Tuning a minibinder against a Nocardioides Hsp90 activator homologue

A leucine on an early helix of the target met the starting binder in two ways, through nonpolar packing and through a hydrogen bond between backbones. It belongs to the Activator of Hsp90 ATPase homologue 1/2-like C-terminal domain-containing protein from Nocardioides.

The target sequence, possibly one domain of that protein: MDPIRNAFVVDATPALAFEVFTLGMGSWWDRAYTPDPDSFDGIAIVPEVGAPVAMVHGDSSYPFGNVTVWEPGARYAQTFWLAMDPAHPSTLEVTFTGTDAGTRVEFEHGGWNDDNASYREKYGDWSLLLDRYRAAVAETG

The starting minibinder, 63 residues long: RRRRRALRLSEERARALERIEYRRTSDGDYAVFLYFRNGEAMMVFMTEEELENFMNYVRRVQQ

The predicted pose of the binder on its target:
Amino acid sequence: MDPIRNAFVVDATPALAFEVFTLGMGSWWDRAYTPDPDSFDGIAIVPEVGAPVAMVHGDSSYPFGNVTVWEPGARYAQTFWLAMDPAHPSTLEVTFTGTDAGTRVEFEHGGWNDDNASYREKYGDWSLLLDRYRAAVAETG
Amino acid sequence: RRRRRALRLSEERARALERIEYRRTSDGDYAVFLYFRNGEAMMVFMTEEELENFMNYVRRVQQ
Repeated sequence: MDPIRNAFVVDATPALAFEVFTLGMGSWWDRAYTPDPDSFDGIAIVPEVGAPVAMVHGDSSYPFGNVTVWEPGARYAQTFWLAMDPAHPSTLEVTFTGTDAGTRVEFEHGGWNDDNASYREKYGDWSLLLDRYRAAVAETG
Repeated sequence: RRRRRALRLSEERARALERIEYRRTSDGDYAVFLYFRNGEAMMVFMTEEELENFMNYVRRVQQ
């Protein structure tokens, strides 16, 4: 089953594009796609492989993935179980490649298999979320 | 102009802040990087007024 893919160019260095995608994830994430929009405070990441990625709601932390790749300015990946069975997670992977026009960002939501494929239809809004990411990169630069 | 809610941190989480760094954005706001003692990190956008209020809050909680 094919990954959900989005690719685009941002006017920023690969280091900045990576930083906004990862450390800034909570800043561009739409609170409507969280456990509770009213209490959503952000997304916290420990920048090391194996560490959790979590939605922050007040003093509560709700992991929705674990970091699998942390290569600043080049590649980020994590497992992903937001709104799905955490026993059968999907994956997010993003690559950042410097170009003459800025940084090419290639996003994939994959890792689909027989145990999680039924959830794939829930994730039709990545282009809307990634438009928010693009706006955040533009603001930061 | 992006609509966003100002960051809220409980006193417990504010006490856990180890390092705060910020950079001015192209539209005159700030990208504020928060580093916590447990290794967590997050970046949030703040206006100048929000950043000033946040820094005062953290100082008060951590004194």

Nothing here was measured, so the structures and effects on binding are a prediction model's guesses, presumably sensible ones. Each trial made replacements in the parent, meaning the best binder so far.

Trial 1 made E40I in the binder's third strand, and predicted affinity decreased sharply. The glutamate had rested against target A44 and V46. Those nonpolar neighbours might seem to suit isoleucine, but the variant could not be placed reliably on the target, leaving the cause unclear.

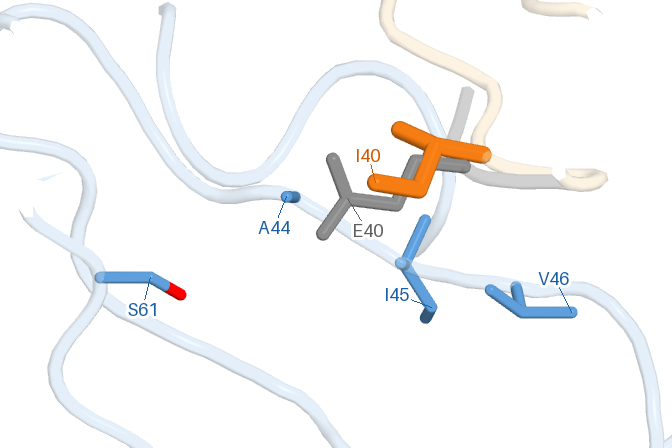
E40I near target A44, I45 and V46, with the old side chain in gray, the new one in orange and target residues in blue. Dashes in these pictures mark polar contacts in a single prediction; the description keeps to bonds found in a majority of the models.

Trial 2 combined S26K in a loop with F33Y in the second strand, and the modelled interaction got stronger. Tyrosine kept the ring's packing against target E19 and L23 and added a hydrogen bond to E19, whose carboxylate is a natural partner for a hydroxyl. Lysine kept serine's bond to the target A138 backbone, gave up those to E139 and lay against G141. Either replacement could be responsible, and both were carried forward.

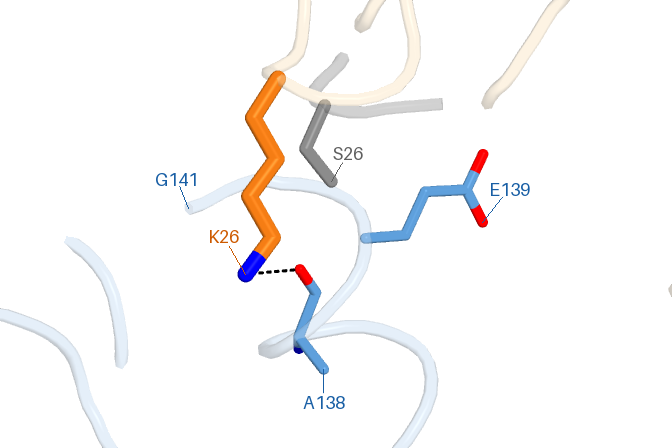
S26K beside target A138, E139 and G141.

In trial 3, Y33R and E40D together sent computed binding far down. Arginine formed a salt bridge with target E19 but lost the ring's contact with L23. The shorter aspartate still reached target A44, though no longer V46. Lost packing at either position may have outweighed the new charge pair.

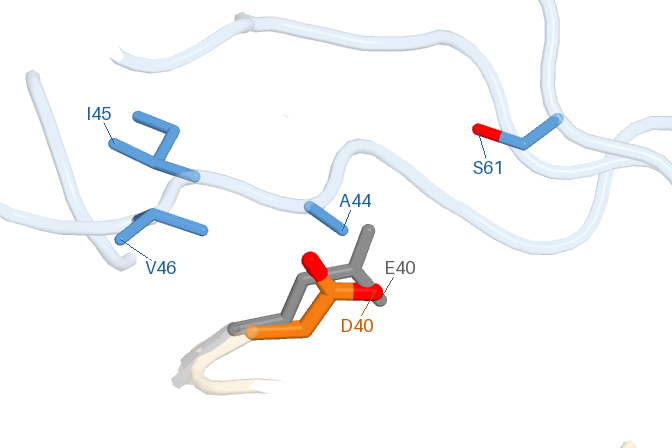
E40D with target A44, I45, V46 and S61.

Trial 4 paired M42L with M43F in the third strand, and the design was predicted to bind much more weakly. In the parent, M42 lay on target G42, while M43 nestled against target V20, L23 and G24 and used its backbone to bond with L23 and S27. The variant gave no trustworthy arrangement to inspect. Branched or rigid side chains may fit poorly where flexible methionines sat.

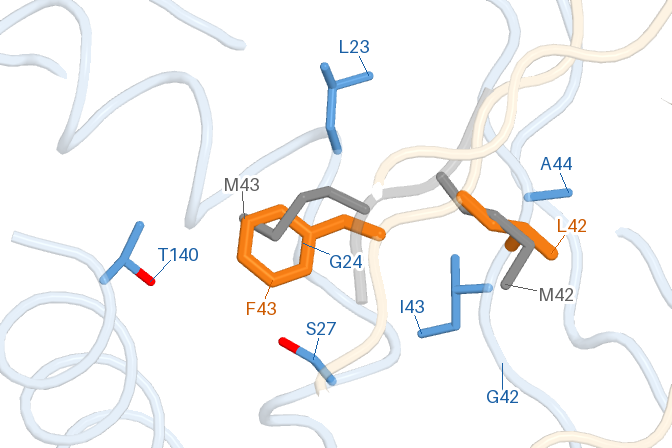
M42L and M43F among target L23, G24, S27 and G42.

Trial 5 tried M43I alone, and predicted affinity decreased. The backbone hydrogen bonds survived, as did packing on target L23, but the side chain exchanged V20 and G24 for E19. Isoleucine branches close to the backbone and probably cannot follow methionine's path along this helix.

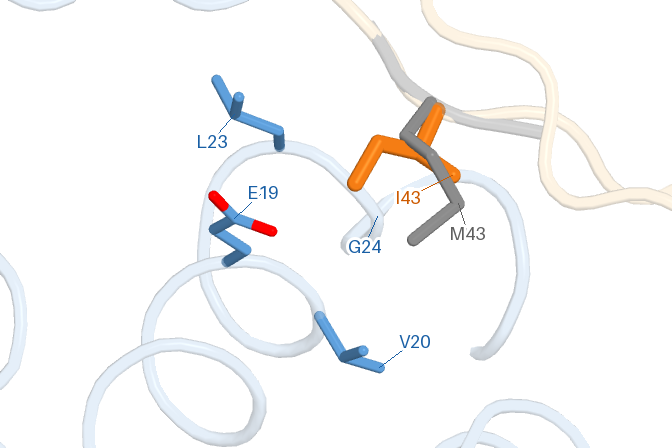
M43I against target E19, V20, L23 and G24.

R2K, in trial 6, left computed binding about where it was, and the parent stayed. Neither arginine nor lysine held a lasting target contact from this spot in the binder's opening loop.

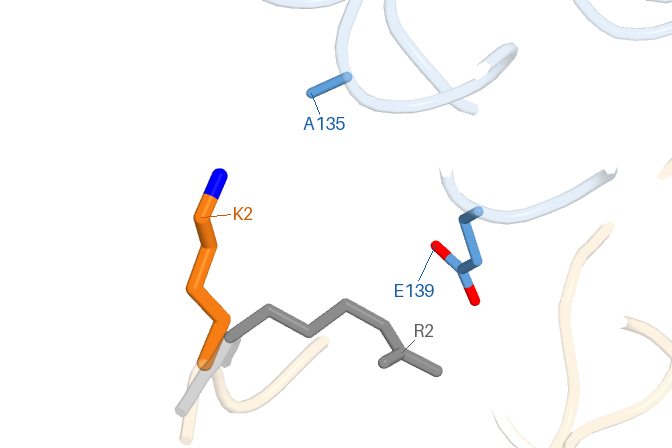
R2K shown with target A135 and E139.

Trial 7 brought R23K in the first strand together with M42F, and the modelled interaction got much weaker. Arginine had only grazed target L16 and T140, and lysine found no regular partner. Phenylalanine leaned on target A44 instead of G42, while binder R8 lost its salt bridge to target D41 and its bond to the D38 backbone. The ring may have nudged the binder out of position, although the two replacements were not separated.

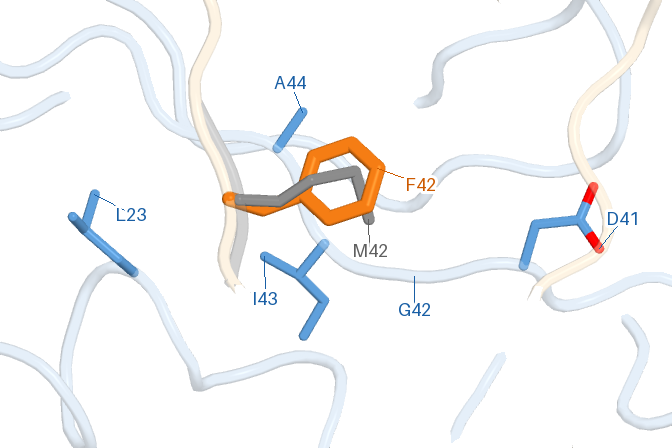
M42F near target D41, G42, I43 and A44.

With R13W in the first helix, the design in trial 8 was predicted to bind more tightly. Arginine had packed against target V56 alone. Tryptophan spread across A44, V56 and D59 and hydrogen bonded to the backbone of G58 and D59, while binder M42 gained contact with target A44. A broad ring bearing a hydrogen bond donor seems well matched to this nonpolar patch beside a loop. This became the parent.

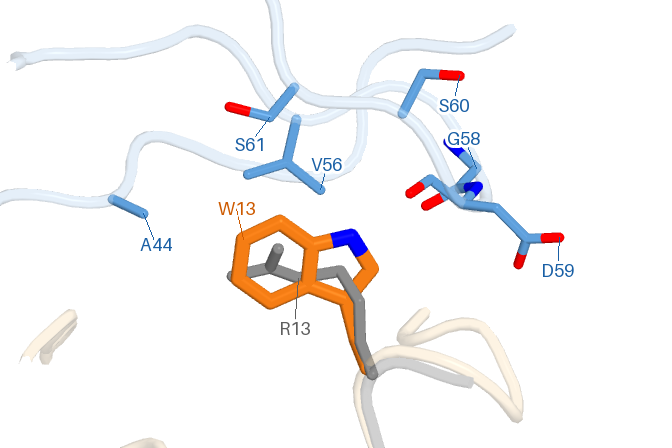
R13W with target A44, V56, G58 and D59.

Trial 9 made R4K and L7M in the opening loop, and predicted affinity hardly moved. The old side chains had merely brushed target E139 and D41, respectively, and the new ones made no persistent contact, so there was probably little to lose. Neither was kept.

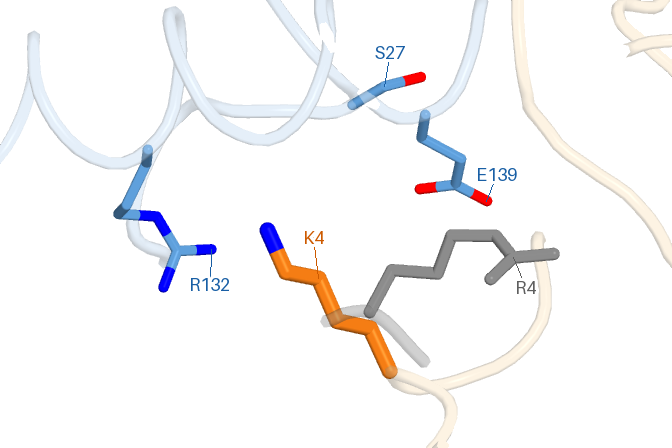
R4K shown with target S27, R132 and E139.

Trial 10 put F45L in the third strand, and computed binding went up. Phenylalanine had touched target S27, A136, E139 and T140, whereas leucine kept only E139. Elsewhere, binder M43 reached target T140, binder K26 traded its bond to target A138 for a backbone bond with G141, and binder D29 no longer sat near the like charge of target E139. The smaller side chain perhaps let its neighbours settle more comfortably. F45L joined the parent.

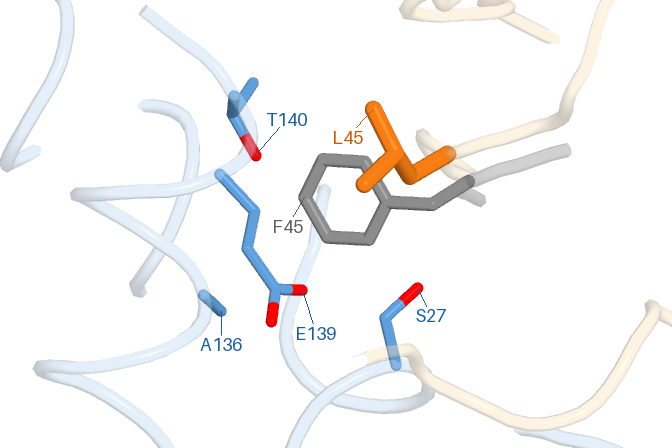
F45L beside target S27, A136, E139 and T140.

M42V, in trial 11, made the modelled interaction far weaker. Valine lost methionine's packing on target A44 and only skimmed L23 and I43. Binder R8 also lost its hydrogen bonds to the backbone of target D38 and F40, suggesting that a poor fit here disturbs the binder's opening loop too.

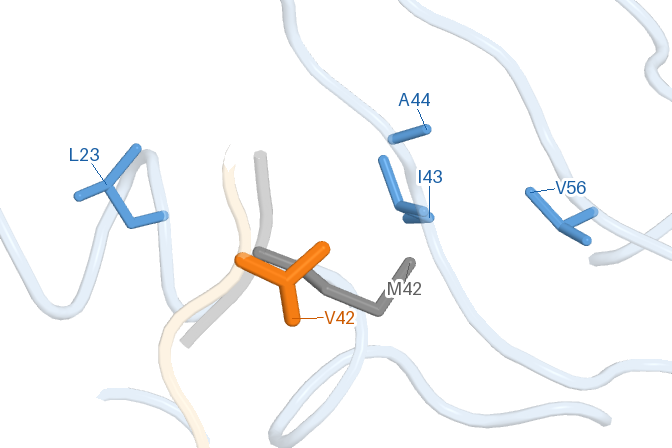
M42V near target L23, I43 and A44.

Trial 12 introduced A31Y in the second strand, and predicted affinity decreased. Alanine had scarcely reached target T140, while tyrosine packed against L16 and T140 and hydrogen bonded to the latter. However, binder R23 lost its bond to target T140, binder T25 lost its packing there, and binder K26 bonded differently to target G141. The ring seems to have won its contacts at its neighbours' expense.

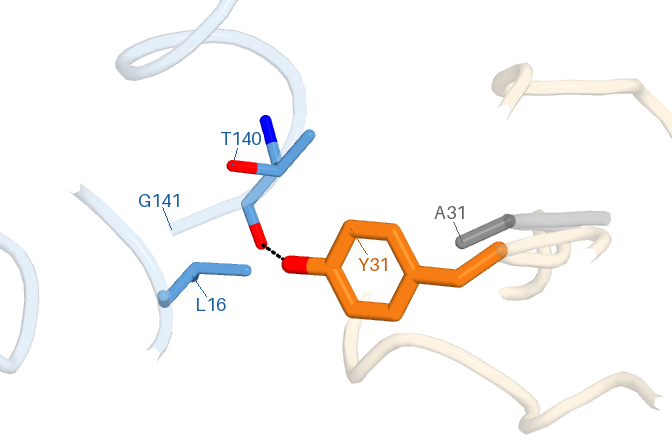
A31Y with target L16, T140 and G141.

Trial 13 combined L7R and L45N, and computed binding went down. Position 7 lost its faint contact with target D41. Asparagine exchanged leucine's packing on target E139 for a hydrogen bond to T140, and binder R8 let go of the target D38 and F40 backbone. A polar amide may not repay the cost of shedding water here, but the new arginine next to R8 could also be responsible.

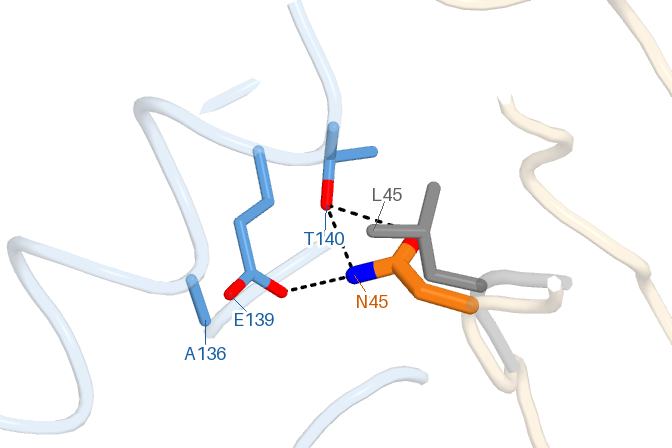
L45N beside target A136, E139 and T140.

Carrying M42W, the design in trial 14 was predicted to bind far more weakly. Tryptophan kept target A44 and added I43 and V56, but binder R8 lost packing on target D41, and binder S10 and W13 each loosened their hold on target D59. It may have crowded the patch that W13 already occupied. Since smaller and larger residues both fared badly at 42, methionine's slender, flexible shape probably mattered.

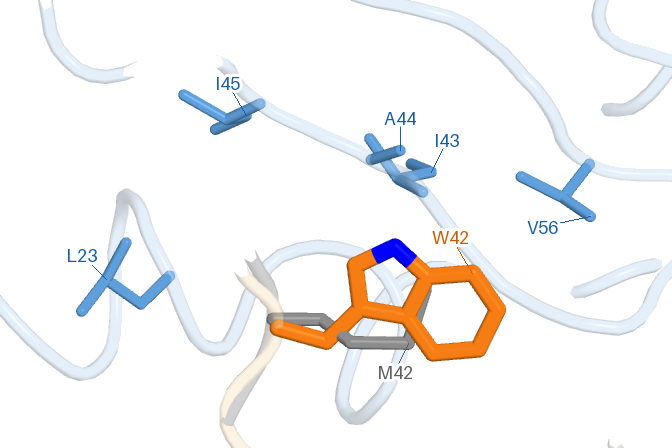
M42W among target I43, A44 and V56.

Trial 15 made E12M in the first helix, and the modelled interaction was essentially unchanged. Both side chains lay against target D59. Any benefit from removing a negative charge there may have been offset when binder W13 lost its bond to that residue's backbone. The parent kept its glutamate.

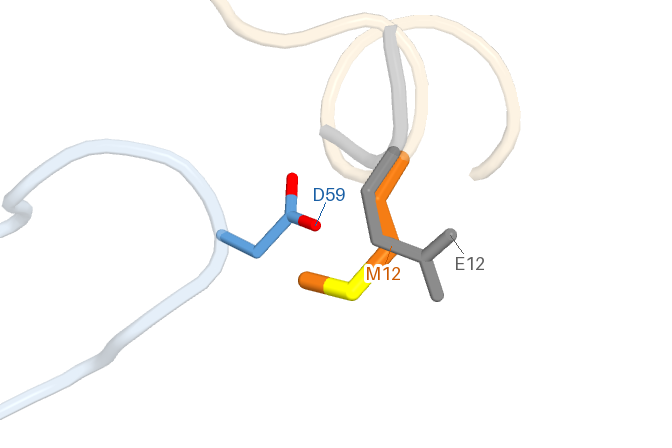
E12M next to target D59.

In trial 16, A41Q in the third strand left predicted affinity about level. The backbone hydrogen bond to target I45 persisted, and glutamine added packing on P47. Binder R23 also gained a salt bridge to target E19, and binder M42 touched target I43. The contacts do not explain why these additions brought no gain, and the replacement was not kept.

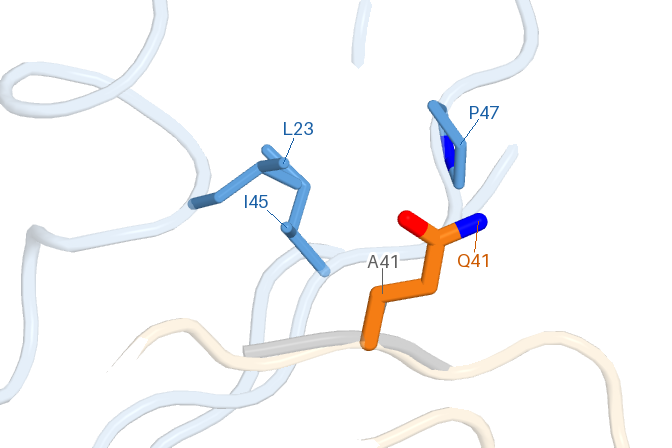
A41Q with target L23, I45 and P47.

The best design came from trial 10 and carried R13W, S26K, F33Y and F45L. It was predicted to bind much more tightly than the start, with a confidently modelled interface.

Its sequence: RRRRRALRLSEEWARALERIEYRRTKDGDYAVYLYFRNGEAMMVLMTEEELENFMNYVRRVQQ

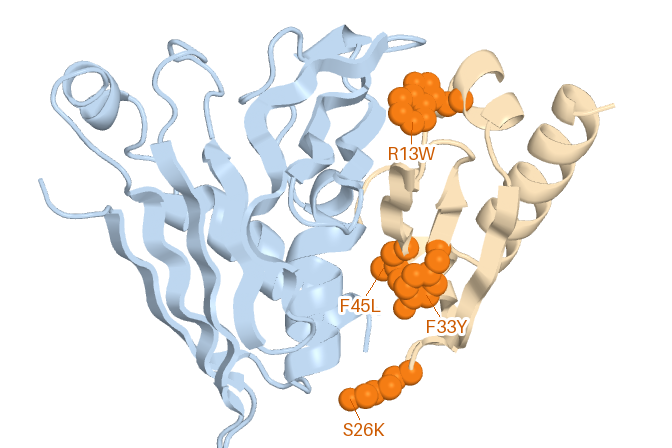
The final complex, with the target in pale blue, the binder in pale orange and side chains that differ from the start as orange spheres.

The predictions favored a binder anchored by its third strand, with backbone bonds from position 41 to target I45 and from 43 to target L23 and S27. Along that strand they preferred glutamate at 40, flexible methionines at 42 and 43, and a medium-sized nonpolar leucine at 45. Around it, they favored tryptophan at 13 over target A44 and V56, and, as a pair, tyrosine at 33 facing target E19 and lysine at 26 by target G141. Binder R8 supplied a salt bridge to target D41, and several designs with weaker computed binding had lost some of its contacts.

The replacements tried at binder positions 2, 4, 12 and 41 made little difference. The predictions argued against isoleucine at 40 or 43, branched or aromatic residues at 42, and a bulky ring at 31. On this surface, a new contact was a poor bargain when it cost neighbouring residues theirs.